Biochemist: How does a small protein grip a helical surface where greasy side chains lie among charged ones? That is the problem posed by DksA, an RNA polymerase-binding transcription factor, here from Planctomycetota.

The target sequence is MQDLSAIRQRLQHDLREQIQRVENFENRLRQPGDEDWEEQATQRSNDEVLQSLSVQAHEEIEQIRRAISRIDEGSYGRCARCDKPISQARLELMPYTTTCVDCA

The starting minibinder is SEKKLTAKEKKETKKKIKERAKKFEKDIKDGKIKTEKDVMKFVKKLFNLYKHLPLEAMKYLILIVKKHPGTDAIYLLKNFLYPLYEAIN

Structure prediction before any mutation:
């Protein structure tokens, strides 16, 4: 039997961590660019990576919010697409996943 | 104080990074990447071999994550992305 209260607490902590990451990424993206041609190319490549990481963190925030909502409504641990149980190993690895490996 | 690569060397290195990333994707699909240790071995090798283009290596890791969402191997890889980015900077 899973302790949903403990899982919910963990997910809330993970949510705050990801929100802090997004704020950090946005702060870094506000910094002025370099005027040197080579430094500008490196800065653009760095900004592309940072932007992609920010998008990924936003996606994780939404997944975590959905997982918390599913705990509150009593559907946590079942696949949102096929309604079969999500394996315990997968949930231990990815507490906020809402899909089984077959529907992912 | 690293030596800068020529344009030819950069192009050749980008090809090698891409080829190694494709092999890793195949290993994920084949179920060969199961543990954090498996992922770490790949990540360490990639950055050791191609240390002159760390942002390019990073771009391919992000592409792998985007292409295979929801797999256990990709979730493990995600745990390294932020620390790796910080290590580059």
């Amino acid at each position: 039997m899973q302790d949903l209260s403990a899982i919910r607490q963990r997910l809330q902590h993970d949510l705050r961590e990801q929100i802090q990451r997004v704020e950090n990424f946005e702060n870094r993206l506000r910094q002025p660019g370099d005027e040197d041609w080579e430094e500008q190319a490196t800065q653009r490549s760095n900004d592309e990576v940072l932007q992609s990481l920010s998008v990924q963190a936003h996606e994780e925030i939404e997944q975590i919010r959905r997982a918390i909502s599913r705990i509150d409504e009593g559907s946590y641990g079942r696949c949102a697409r096929c309604d079969k149980p999500i394996s315990q190993a997968r949930l231990e690895l990815m507490p906020y996943t809402t899909t089984c490996v077959d529907c992912a | 104080s690293e030596k800068k690569l020529t344009a030819k060397e950069k192009k050749e290195t980008k090809k090698k990074i891409k080829e190694r990333a494709k092999k890793f994707e195949k290993d994920i699909k084949d179920g060969k990447i199961k543990t954090e240790k498996d992922v770490m071995k790949f990540v360490k090798k990639l950055f050791n071999l191609y240390k002159h283009l760390p942002l390019e290596a990073m771009k391919y890791l992000i592409l792998i994550v985007k292409k295979h969402p929801g797999t256990d191997a990709i979730y493990l890889l995600k745990n390294f992305l932020y620390p790796l980015y910080e290590a580059i900077n």

Structural biologist: It has to cover the hydrophobic patches while giving nearby charges suitable partners. All the structures and binding outcomes here are computer predictions, not measurements.

Biochemist: The first trial mutates the starting binder with K59L. What happens?

Structural biologist: Predicted affinity decreases. The binder's Lys59, in helix 3, forms a salt bridge with target Glu48, hydrogen-bonds to Ser45 and lies against Val49. Leucine can offer only the nonpolar contact. The variant has no reliable placement, so that explanation is an inference.

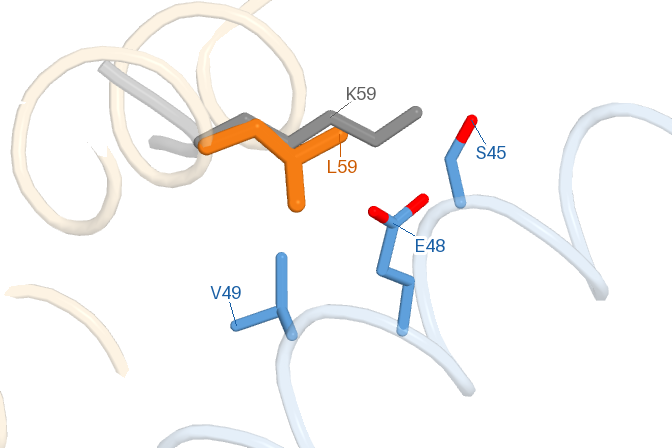
K59L near target Ser45, Glu48 and Val49, with the old side chain gray, the new one orange and target residues blue. Dashes in these pictures mark polar contacts in a single prediction; the text counts only contacts that most of the models share.

Biochemist: What about K59A+G70A+Y75F?

Structural biologist: Predicted affinity decreases sharply. Besides shortening Lys59, this alters loop residue Gly70, whose backbone hydrogen-bonds to target Arg90, and removes the hydroxyl from Tyr75, which rests on target Leu93, Met94 and Tyr96. With the binding mode uncertain, none can be singled out.

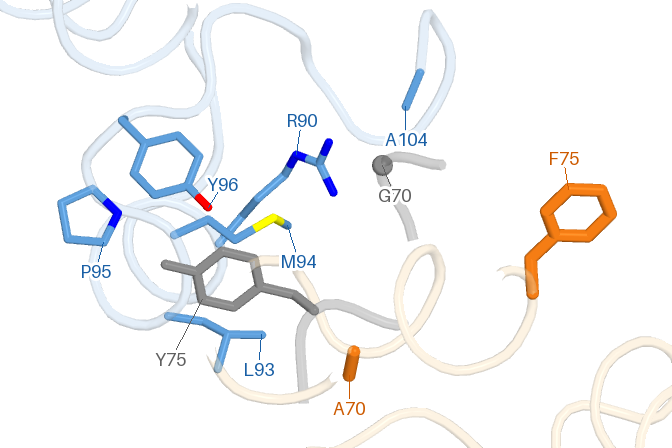
Y75F and G70A, overlaid on the earlier pose, with target Arg90, Leu93, Met94 and Tyr96.

Biochemist: And V65N+Y75E+K78R?

Structural biologist: Predicted affinity decreases, with no dependable pose. Binder Val65 only grazes target Gln56, while Lys78 pairs with target Glu60, a charge pairing arginine could keep. Replacing the Tyr75 ring with a carboxylate beside hydrophobic residues is a plausible cost, but it isn't isolated.

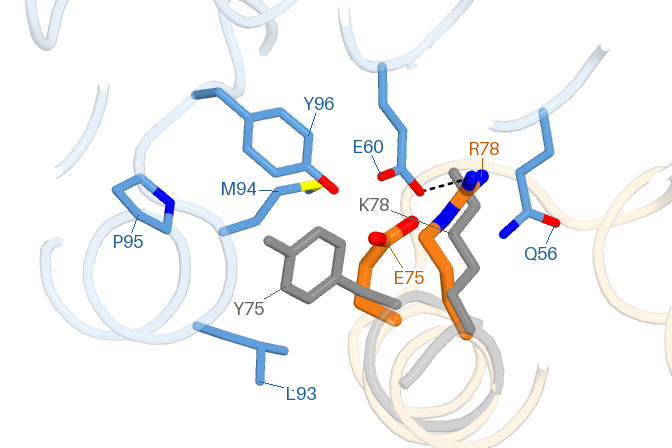
K78R and Y75E with target Gln56, Glu60, Leu93, Met94 and Tyr96.

Biochemist: How does Y85V fare?

Structural biologist: It brings a large decrease in predicted affinity. Tyr85, in binder helix 4, covers target Val49, Leu50 and Leu53 and hydrogen-bonds to Asn46. The model cannot place the variant confidently, but valine probably falls short of that patch and has no hydroxyl.

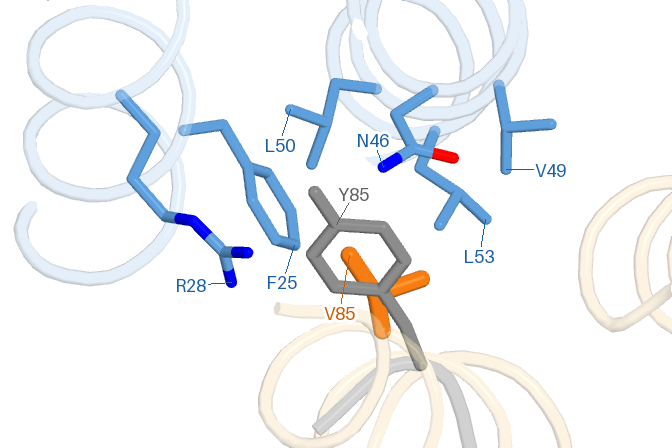
Y85V with target Asn46, Val49, Leu50 and Leu53.

Biochemist: What does K59H+Y85E+E86K do?

Structural biologist: Predicted affinity decreases steeply, and the docking is unresolved. Histidine is a shorter, mostly neutral substitute for Lys59, and glutamate brings charge to Tyr85's hydrophobic patch. Binder Glu86 also pairs with target Arg28, which lysine would repel. Any could contribute.

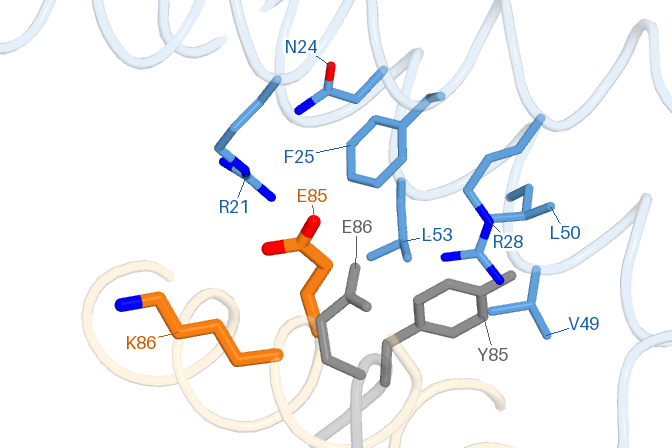
Y85E and E86K with target Arg28, Val49, Leu50 and Leu53.

Biochemist: And Y82F+Y85F?

Structural biologist: The result is a decrease in predicted affinity. Binder Tyr82 leans on target Arg21 and Phe25. Both rings survive, but Phe85 cannot make the hydroxyl's hydrogen bond to target Asn46. That may matter, though two changes and an uncertain pose leave it open.

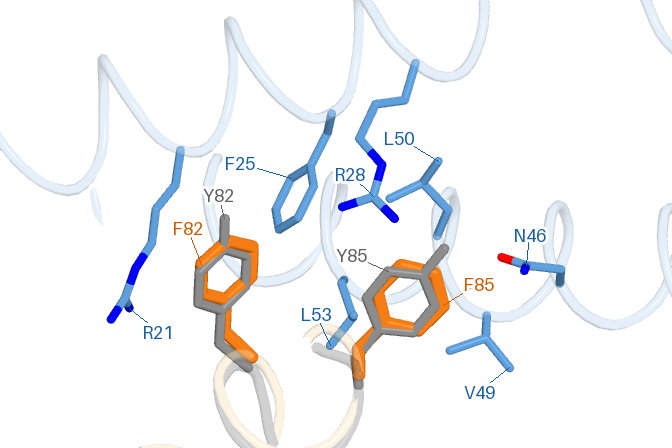
Y85F and Y82F with target Arg21, Phe25, Asn46 and Leu53.

Biochemist: What comes of L55A?

Structural biologist: Predicted affinity decreases markedly. Leu55, in binder helix 3, nestles against target Ser45 and Asn46. No trustworthy complex emerges, but alanine presumably leaves a gap: even polar residues offer surface for close packing.

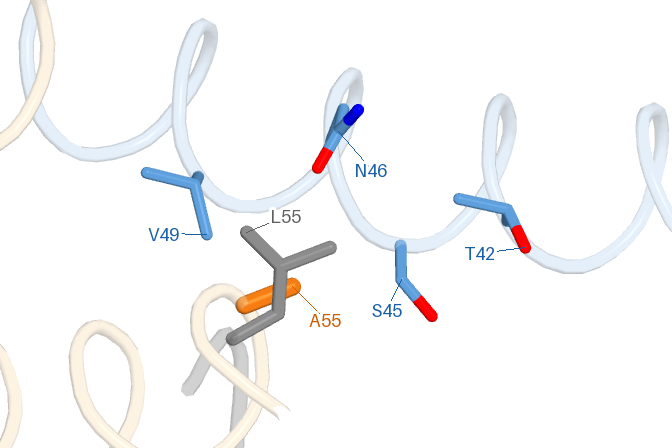
L55A with target Thr42, Ser45, Asn46 and Val49.

Biochemist: How about K59R+L81A+Y85R?

Structural biologist: There is a large decrease in predicted affinity, with no settled pose. Arginine keeps the charge at binder position 59, but alanine trims Leu81's contact with target Leu53, and Arg85 puts charge on the same greasy patch. Their effects can't be separated.

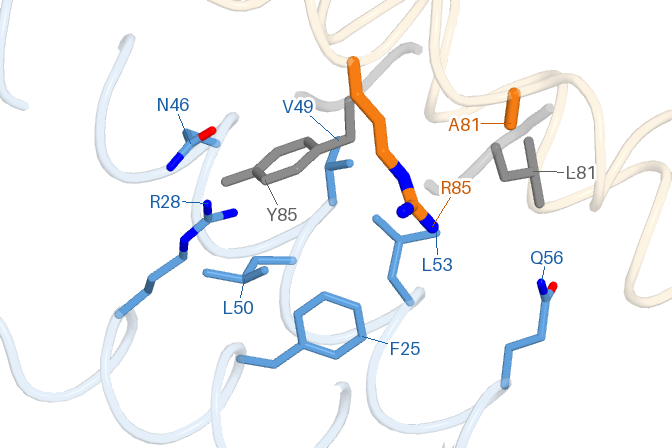
Y85R and L81A, overlaid on the earlier pose, with target Val49, Leu50 and Leu53.

Biochemist: And K59E?

Structural biologist: Predicted affinity decreases. The placement is doubtful, but glutamate would face target Glu48 with a like charge. Since neutral leucine also loses ground, the missing salt bridge may explain both results.

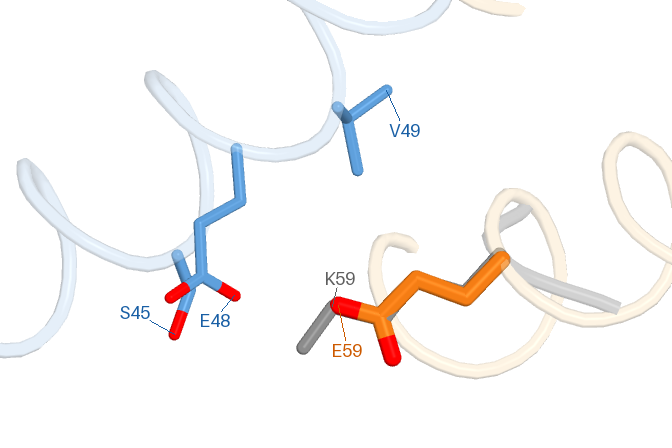
K59E with target Ser45, Glu48 and Val49.

Biochemist: What happens with P69F?

Structural biologist: Predicted affinity decreases greatly, and the variant finds no convincing position. Binder Pro69 merely brushes target Ala104, so contacts don't explain this. Perhaps proline shapes the loop that presents Gly70 to target Arg90.

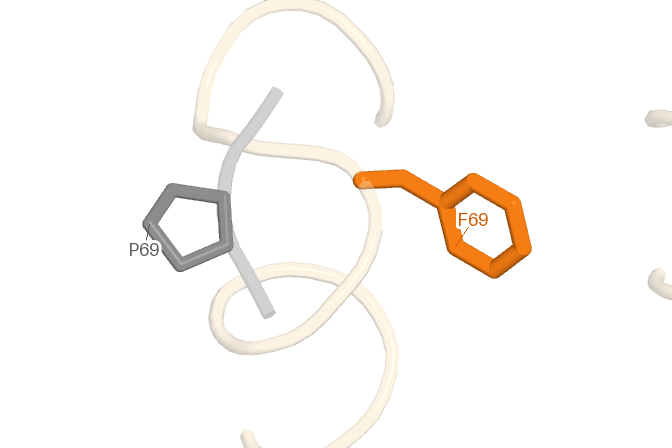
P69F, overlaid on the earlier pose, with no target residue near enough to draw.

Biochemist: And K4S+G70A+L81I?

Structural biologist: Predicted affinity decreases substantially. Serine cannot keep the salt bridge from Lys4, in binder helix 1, to target Glu38. Alanine may strain the Gly70 loop, and isoleucine reshapes the contact with target Leu53. These are guesses without a firm pose. The starting binder is still the working design.

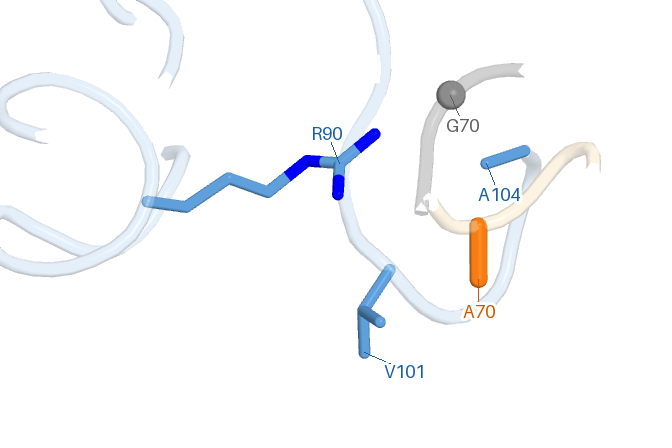
G70A with target Arg90, Val101 and Ala104.

Biochemist: What about D72E+P83D?

Structural biologist: Predicted affinity increases, and this becomes the working design. In binder helix 4, Asp72 pairs with target Arg90 and touches Leu93; the longer Glu72 gives up that salt bridge but reaches both Leu93 and Met94. Position 83 has no steady contact either way, though removing proline may relax the helix. Binder Tyr82 also gains packing on target Leu53 and Gln56 and a hydrogen bond to Gln56. Either mutation could be responsible.

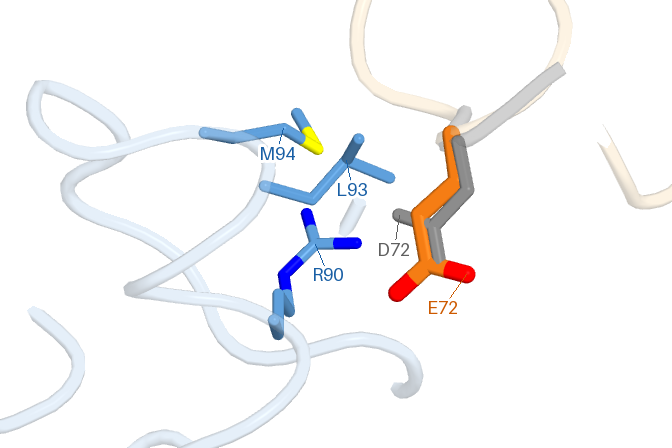
D72E with target Arg90, Leu93 and Met94.

Biochemist: On that background, how does K4E+I74G+N79Q do?

Structural biologist: It gives an increase in predicted affinity, and all three are carried forward. Binder Asn79 only skims target Tyr96, whereas the longer Gln79 hydrogen-bonds to Glu60, a possible source of the gain. Position 74 makes no lasting contact before or after. Glu4 loses the salt bridge to target Glu38, so that pair seems dispensable.

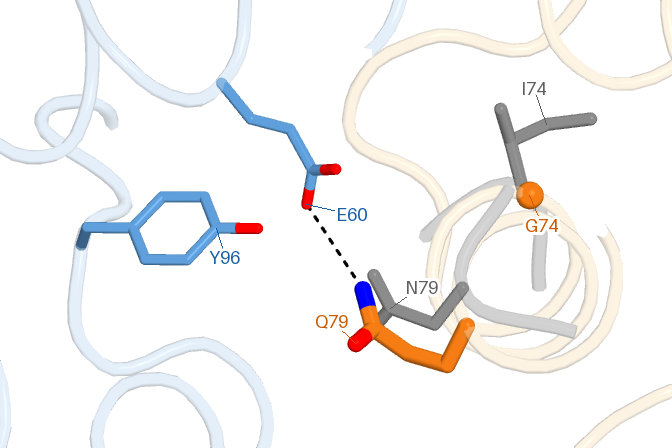
N79Q and I74G with target Glu60 and Tyr96.

Biochemist: And L55F+Y85N+E86Q?

Structural biologist: Predicted affinity decreases sharply, leaving no credible pose and the working design unchanged. Phenylalanine may crowd Leu55's place against target Ser45, Asn46 and Val49. Asparagine lacks Tyr85's broad ring, and glutamine cannot keep the salt bridge to target Arg28. The blame can't be apportioned.

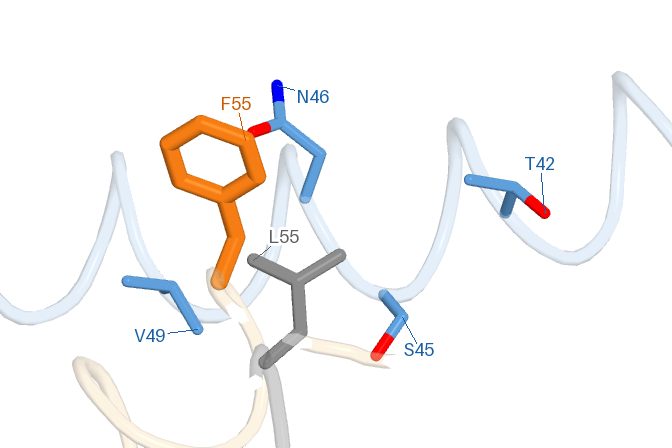
L55F, overlaid on the earlier pose, with target Thr42, Ser45, Asn46 and Val49.

Biochemist: What does Y82F do by itself?

Structural biologist: Predicted affinity increases, making this the working design. Binder Tyr82 by now packs against target Arg21, Phe25, Leu53, Gln56, Ala57 and Glu60. Phenylalanine keeps all that while shedding hydrogen bonds to Gln56, Glu60 and the Ala57 backbone, so the hydroxyl may cost more to bury than it repays.

Elsewhere, binder Glu72 pairs with target Arg90, Asp83 pairs with Arg21, and Tyr85 reaches Phe25, although Lys59 loses Ser45 and its packing on Glu48. This casts suspicion on Y85F in the earlier double mutation, but the background differs.

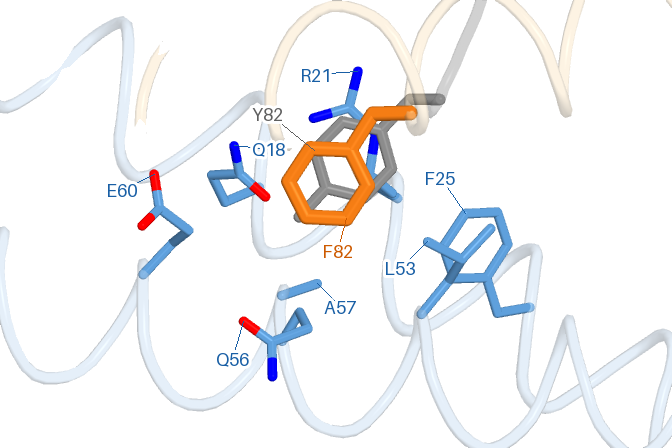
Y82F with target Arg21, Phe25, Leu53, Gln56, Ala57 and Glu60.

Biochemist: How about V65L+K78S+L81F?

Structural biologist: Predicted affinity decreases considerably, so these are dropped. Binder Leu65 and Phe81 turn glancing contacts into packing on target Gln56 and Leu53, respectively. Ser78 hydrogen-bonds to target Glu60, but lacks lysine's salt bridge and its packing along Gln56 and Glu60. Binder Glu86 also switches from target Arg21 to Arg28. Losing Lys78 may outweigh the added packing, or the bulkier residues may fit poorly.

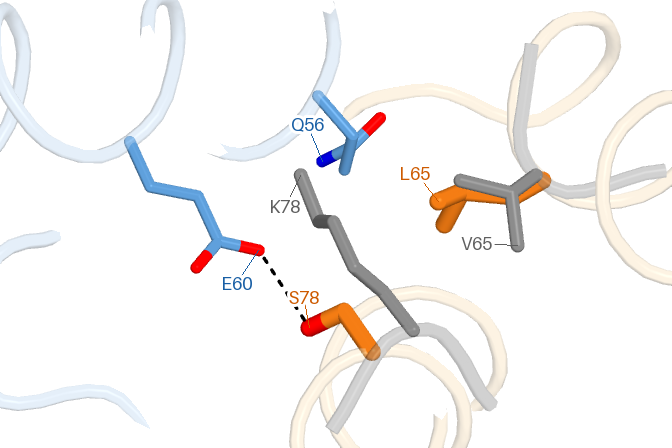
K78S and V65L with target Gln56 and Glu60.

Biochemist: And L5K+K14E+F47M?

Structural biologist: Predicted affinity increases, and these are kept. None of these positions, in binder helices 1 and 2, touches the target steadily before or after. Binder Glu56 and Lys59 gain hydrogen bonds to target Ser45, and Lys59 again lies along Glu48. The effect appears indirect, and the contacts don't reveal its cause.

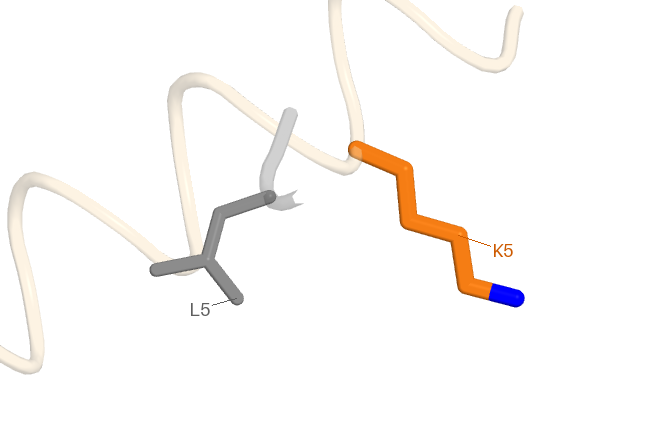
L5K, with the old binder overlaid on the new pose and no target residue near enough to draw.

Biochemist: Which design is best overall?

Structural biologist: That one, carrying K4E+L5K+K14E+F47M+D72E+I74G+N79Q+Y82F+P83D. Its predicted affinity is far above the start's, and its interface is modelled with confidence.

Its sequence is SEKEKTAKEKKETEKKIKERAKKFEKDIKDGKIKTEKDVMKFVKKLMNLYKHLPLEAMKYLILIVKKHPGTEAGYLLKQFLFDLYEAIN

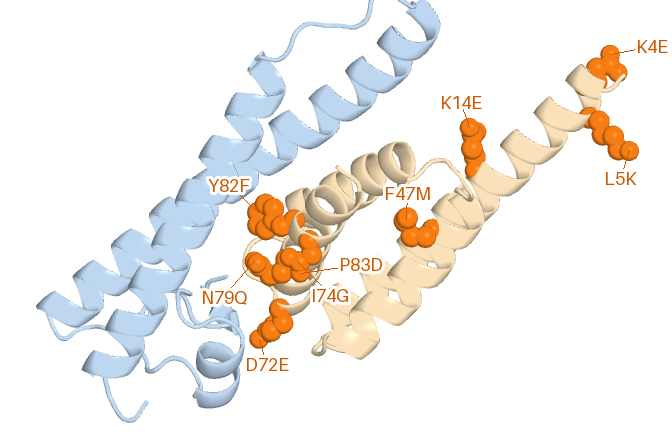
The final complex, with the target pale blue, the binder pale orange and side chains that differ from the start as orange spheres.

Biochemist: So what does this target want from a binder?

Structural biologist: The predictions favor two aromatic rings from helix 4 over the target's Phe25 and Leu53 patch: phenylalanine at binder position 82, and tyrosine at 85, which also covers Val49 and Leu50 and hydrogen-bonds to Asn46. From helix 3, they favor Leu55 against target Ser45 and Asn46, and Lys59 paired with Glu48. Binder Met58 and Ile62 add packing on target Val49, though neither is varied.

The other preferences are less certain, resting on combined mutations. Binder Lys78 and Gln79 meet target Glu60, Glu72 meets Arg90, Asp83 and Glu86 meet Arg21, and Tyr75 lies on Met94 and Tyr96. The predictions argue against shrinking binder positions 55 or 85, removing the positive charge at 59, or putting a bulky ring in place of Pro69. They also hint at avoiding charge at 85 and leaving Gly70 alone.